# Shaping a nanobody against a bacterial dUTPase

The surface this nanobody covers is a patch of strands and adjoining loops, where charged side chains lie beside nonpolar ones and exposed backbone. It belongs to a bacterial deoxyuridine 5'-triphosphate nucleotidohydrolase (dUTPase). All structures and binding changes described here are computed predictions, not experimental observations.

Target: MNADKIMIELKIKLLDESLAMPRYQHEGDAGLDLPSRIDFTLEPGERATIPTGIAVAIPRGYAGFVLIRSGLAARHGISCVNSPGLIDADYRGEIAVIMINTDKREPLHIHRGDRIAQLVIQKVEEATLLRVKELDETARGEGGFGSTGRAS

Starting nanobody: QVQLVESGGGLVQAGGSLRLSCAASGRNLSKYSFGWFRQAQGKEREFVATILAYDGSTYYTNSVKGRFTISRDDATNTVYLQMNSLKPEDTAIYYCAALNVGGSFTAREPDIYDYWGQGTQVTVSS

Numbering runs sequentially along each chain, without an antibody numbering scheme. Every swap is in the nanobody, and each mutant is built from and compared with the template, the best design so far.

## Asn100Phe and Val101Leu

What happens when neighboring CDR3 residues both grow? Asn100 hydrogen-bonds to target Glu46 and the Arg47 backbone, rests on Ala48 and pairs backbones with Thr49. Val101 lies against target Ile38, Phe40, Thr49 and Pro51.

Result: Predicted binding is greatly reduced, and the model cannot place the mutant reliably. Lost hydrogen bonds, crowding or both may be responsible.

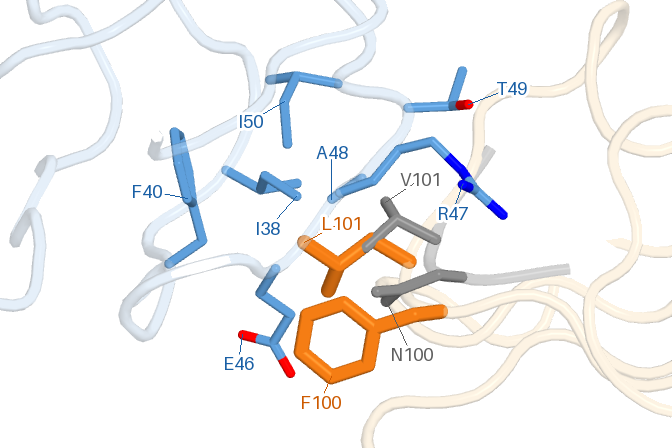
Asn100Phe and Val101Leu near target Phe40, Glu46 and Thr49, with old side chains gray, new ones orange and target residues blue. Dashes in these pictures mark polar contacts in a single prediction; the discussion ignores those that don't recur across predictions.

## Leu99Phe and Ile112Leu

How do nonpolar swaps fare beside target Thr49? In CDR3, Leu99 grazes this residue and Ile112 rests against it.

Result: The calculation disfavors the pair. The binding geometry is uncertain, so contacts offer no explanation.

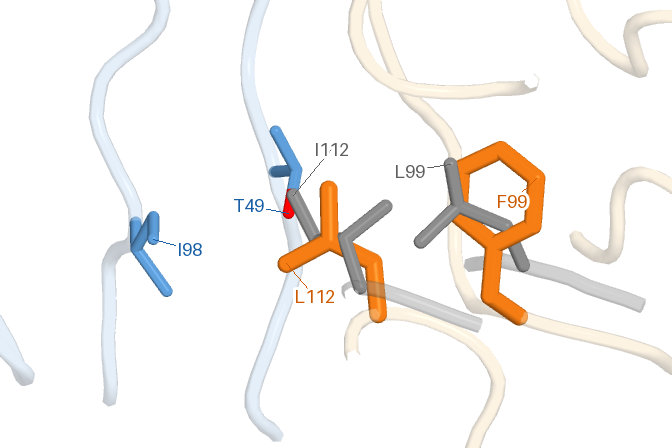
Leu99Phe and Ile112Leu beside target Thr49 and Ile98.

## Gly103Asp

What does an acid do at CDR3 position 103? The glycine only brushes target Pro51 and Glu94.

Result: The mutant is predicted to bind more weakly, with no dependable placement. Aspartate may repel target Glu94 or restrict a loop that needs glycine's flexibility.

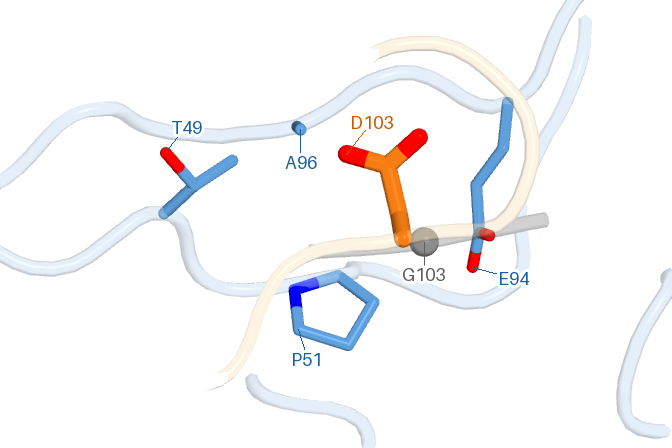
Gly103Asp near target Pro51 and Glu94.

## Lys31Phe and Asp114Glu

What follows from altering salt-bridge partners? CDR1 Lys31 pairs with target Glu46, lies on Phe40 and hydrogen-bonds to the Thr41 backbone. CDR3 Asp114 pairs with target Arg47.

Result: Predicted binding is reduced, and the arrangement is unresolved. Phenylalanine cannot replace lysine's polar bonds, though the longer acid could also contribute.

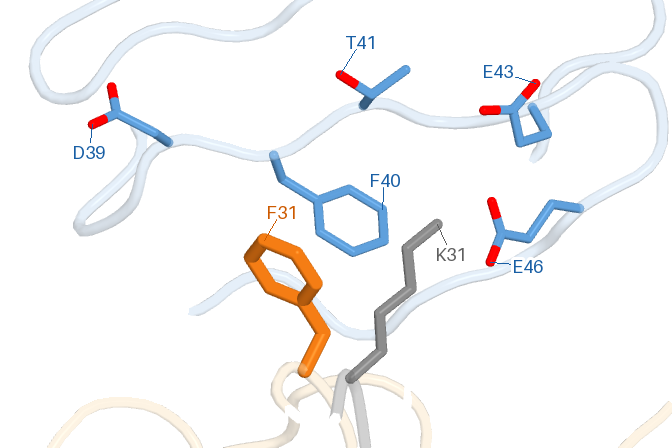
Lys31Phe near target Phe40, Thr41 and Glu46.

## Asn100Gly

What if position 100 has no side chain? Asn100 hydrogen-bonds to target Glu46 and the Arg47 backbone.

Result: The calculation strongly disfavors this swap and settles on no trustworthy structure. The asparagine amide probably anchors CDR3, and glycine may also loosen the backbone pairing with target Thr49.

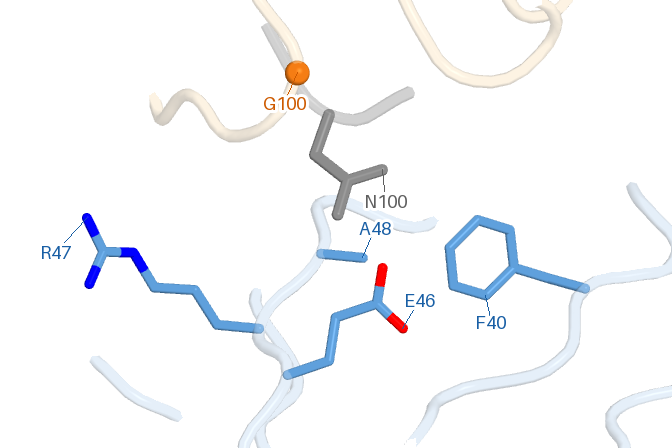
Asn100Gly beside target Glu46, Arg47 and Ala48.

## Tyr54Asn

How does a small amide compare with a ring in CDR2? Tyr54 hydrogen-bonds to target Arg37 and lies against Arg37, Ile38 and Pro51.

Result: Weaker binding is predicted, with an uncertain orientation. Asparagine likely lacks the reach and broad face to cover this patch.

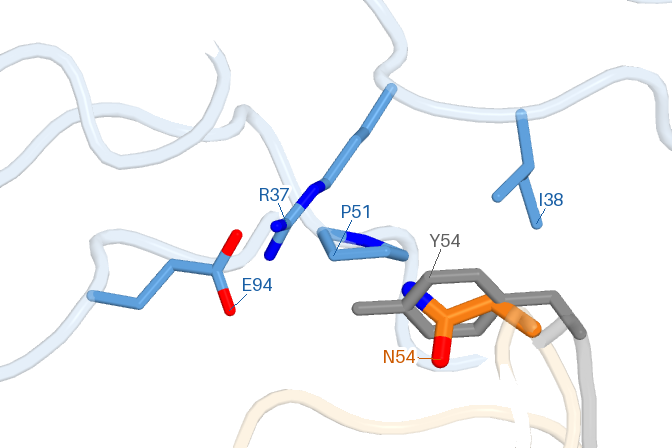
Tyr54Asn near target Arg37, Ile38 and Pro51.

## Asn28Lys and Lys31Ser

What if the CDR1 lysine moves? Asn28 has no persistent target contact, while Lys31 engages target Phe40, Thr41 and Glu46.

Result: Predicted binding is improved, and this mutant becomes the template. Lys28 takes over the salt bridge to target Glu46 and the bond to the Thr41 backbone, while Ser31 skims Phe40. In CDR3, Thr106 gains contact with target Thr49, Val101 loses it, and the Ser104 backbone gives up a hydrogen bond to target Glu94. Lysine may approach better from position 28, but the swaps are not separated here.

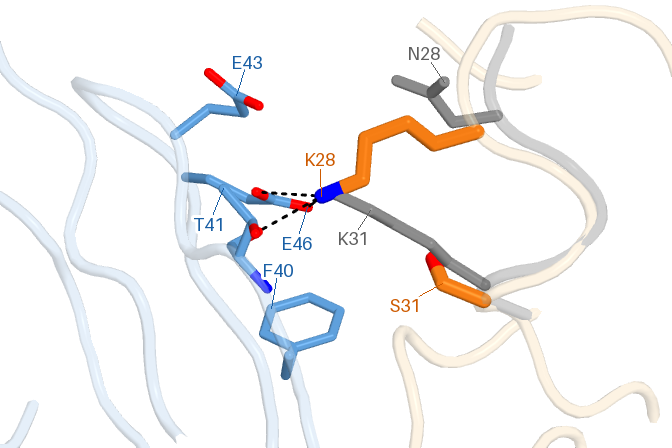
Asn28Lys and Lys31Ser near target Phe40, Thr41 and Glu46.

## Thr106Ser

Does a methyl group matter here? CDR3 Thr106 rests on target Thr49.

Result: Predicted binding is essentially unchanged, so the template keeps threonine. Serine only grazes target Thr49 and Ala96, suggesting that the methyl adds little.

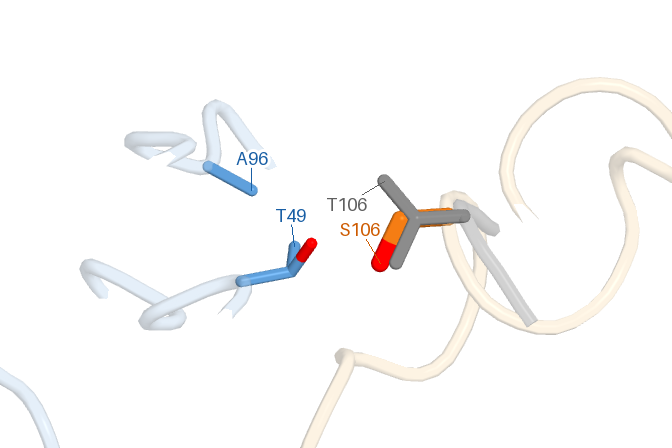
Thr106Ser beside target Thr49 and Ala96.

## Val101Ala

What does trimming position 101 do? Val101 now touches target Ile38, Phe40 and Pro51.

Result: The mutant is predicted to bind more tightly and becomes the template. Alanine retains only the contact with target Phe40. Fewer contacts do not explain a gain, but a smaller side chain may let the neighboring backbone settle against the target strand.

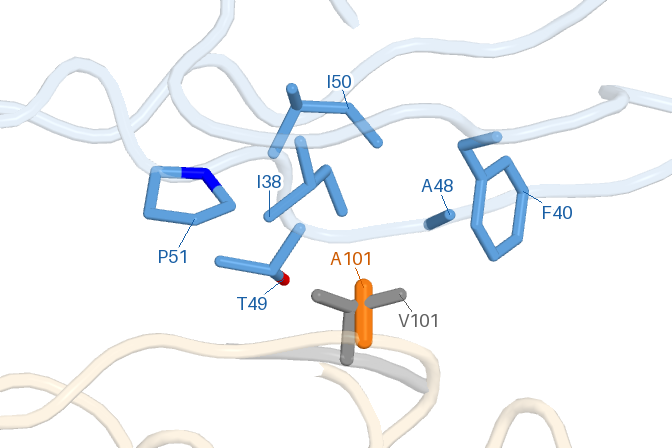
Val101Ala among target Ile38, Phe40 and Pro51.

## Phe105Thr and Ile112Leu

What comes of a polar residue at 105 and a differently branched one at 112? CDR3 Phe105 lies on target Gly93 and Glu94, and Ile112 on Thr49.

Result: The calculation favors the pair, and both swaps enter the template. Thr105 preserves the packing and adds a hydrogen bond to the target Glu94 backbone, while Leu112 makes no lasting contact. The new bond plausibly helps, although neither swap is tested alone.

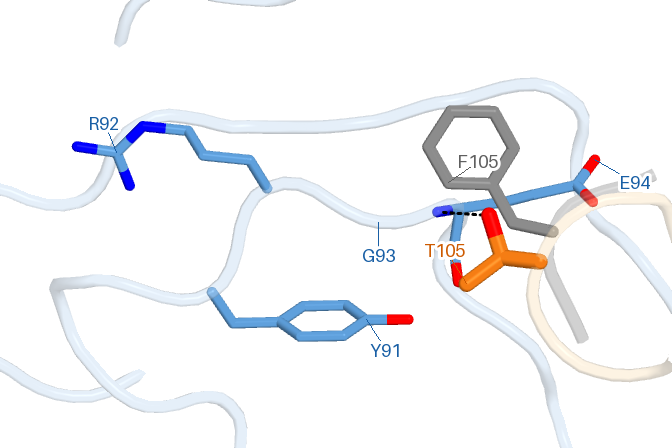
Phe105Thr beside target Gly93 and Glu94.

## Ser104Gly and Thr105Phe

What if the ring returns beside a glycine? Ser104 brushes target Arg37 and Glu94. Thr105 rests on target Gly93 and Glu94 and bonds to the latter's backbone.

Result: Predicted binding is reduced. Phe105 reaches target Leu15 but loses the hydrogen bond, and Gly104 only skims Glu94. This fits a preference for threonine, though added flexibility at 104 could also matter.

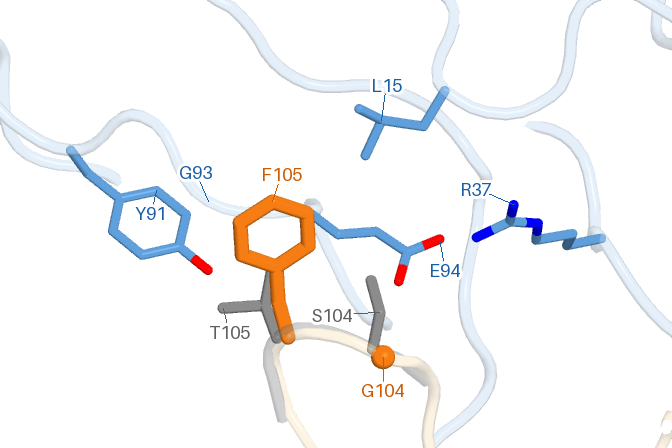
Ser104Gly and Thr105Phe near target Leu15, Gly93 and Glu94.

## Ala101Val and Gly103Asp

How does valine fare alongside an acid? Ala101 touches target Phe40, and Gly103 lightly meets Pro51 and Glu94.

Result: Much weaker binding is predicted. Val101 regains target Ile38 and Pro51, while Asp103 presses against the like-charged Glu94. Nanobody Lys28 and Ser31 also lose packing. Each of these residues is disfavored in an earlier single-swap comparison, so both probably contribute.

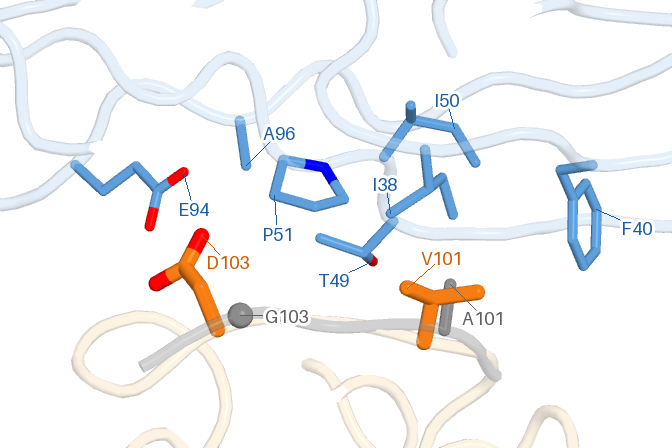
Ala101Val and Gly103Asp near target Phe40, Pro51 and Glu94.

## Lys28His and Asn100Leu

What happens when both partners of target Glu46 change? Lys28 forms a salt bridge with it and also contacts target Thr41 and Glu43. Asn100 hydrogen-bonds to it and to the Arg47 backbone.

Result: The mutant is strongly disfavored by the calculation. His28 merely grazes target Glu43. Leu100 keeps the backbone pairing with target Thr49 and lies against Phe40, Glu46 and Ala48, but its side chain cannot hydrogen-bond. Leaving Glu46 without these polar partners is a likely cost.

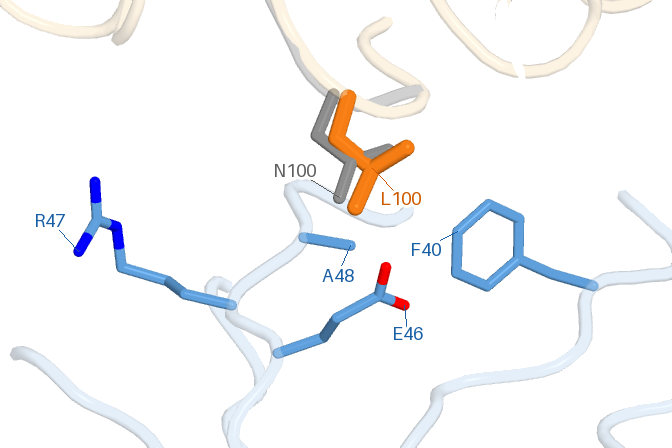
Asn100Leu among target Phe40, Glu46, Arg47 and Ala48.

## Gly103Tyr and Ser104Glu

What do a ring and an acid do in this stretch of CDR3? Gly103 lightly touches target Pro51 and Glu94, and Ser104 brushes Arg37 and Glu94.

Result: Predicted binding falls sharply. Tyr103 lies against target Arg37, Pro51 and Glu94 and hydrogen-bonds to Arg37, while nanobody Tyr54 loses its own bond to that arginine. Glu104 finds no stable partner, and Lys28 loses packing. The ring may displace existing interactions, though the acid could share the blame.

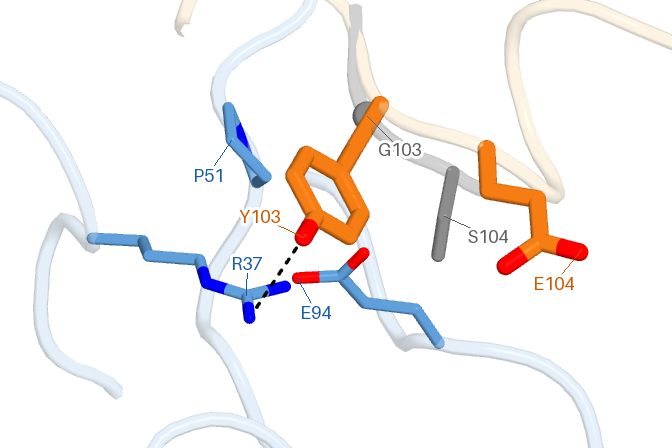
Gly103Tyr and Ser104Glu near target Arg37, Pro51 and Glu94.

## Lys28Ser

How does a short, neutral residue behave at 28? Lys28 pairs with target Glu46, touches Glu43 and bonds to the Thr41 backbone.

Result: This mutant is predicted to bind more weakly. Serine holds none of those contacts. Elsewhere, Tyr54 gains packing with target Pro51 and Thr105 loses it with Glu94. Lysine's reach and charge appear to matter.

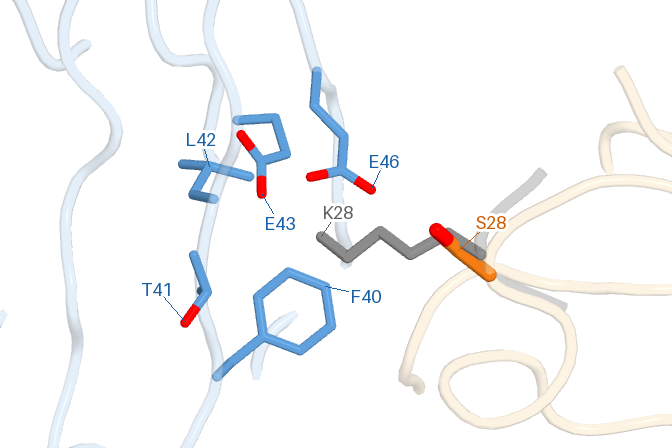
Lys28Ser near target Thr41, Glu43 and Glu46.

## Gly103Leu

What about a nonpolar side chain at 103? Glycine makes only glancing contact with target Pro51 and Glu94.

Result: Predicted binding is greatly reduced. Leu103 contacts target Thr49, Pro51, Glu94 and Ala96, but nanobody Thr105 and Thr106 lose packing on Glu94 and Thr49, respectively. Acidic, aromatic and aliphatic replacements all appear in disfavored mutants, suggesting that the loop needs glycine's small size or flexibility.

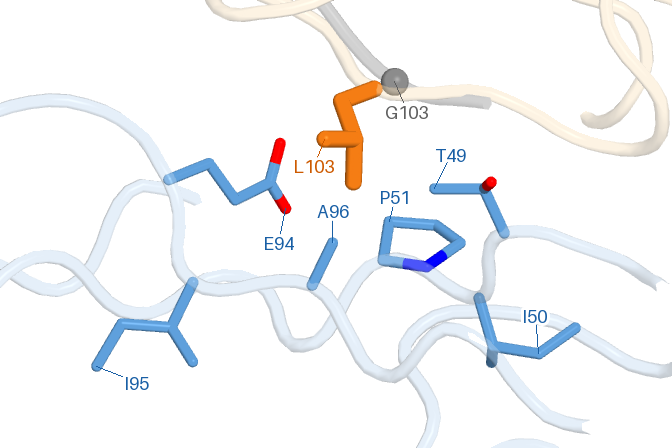
Gly103Leu among target Thr49, Pro51, Glu94 and Ala96.

## The resulting design

The best design carries Asn28Lys, Lys31Ser, Val101Ala, Phe105Thr and Ile112Leu. It is predicted to bind much more tightly than the starting nanobody, and its interface is modelled with confidence.

Final nanobody: QVQLVESGGGLVQAGGSLRLSCAASGRKLSSYSFGWFRQAQGKEREFVATILAYDGSTYYTNSVKGRFTISRDDATNTVYLQMNSLKPEDTAIYYCAALNAGGSTTAREPDLYDYWGQGTQVTVSS

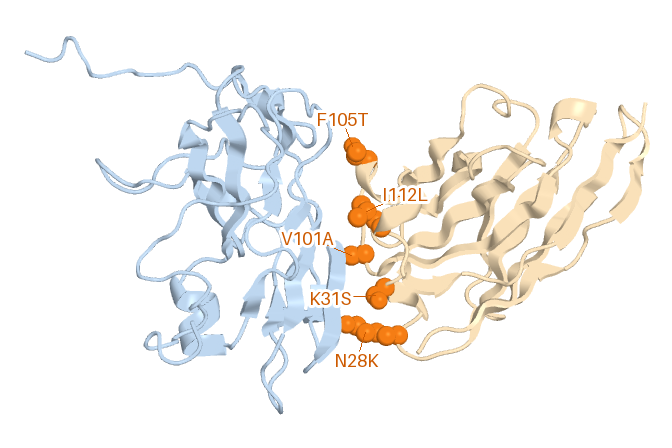
The whole final complex, with the target pale blue, the nanobody pale orange and side chains that differ from the start as orange spheres.

## What this target wants

The predictions favor polar partners for target Glu46: a long, positive lysine at nanobody position 28, accompanied by serine at 31, and asparagine at 100. Asn100 and Gly102 pair their backbones with target Thr49, and small residues are preferred nearby, with alanine at 101 and glycine at 103.

Tyrosine at 54 suits target Arg37 and Ile38. Threonine at 105 appears to suit the exposed backbone of target Glu94, while 106 accepts threonine or serine. Asp114 keeps a salt bridge with target Arg47, though its contribution is never isolated.

The calculations argue against removing the amide at 100, shortening Lys28 or Tyr54, adding bulk at 101 or 103, and placing an acid next to target Glu94. On this surface, well-placed polar bonds and an uncrowded CDR3 seem to count for more than extra contact.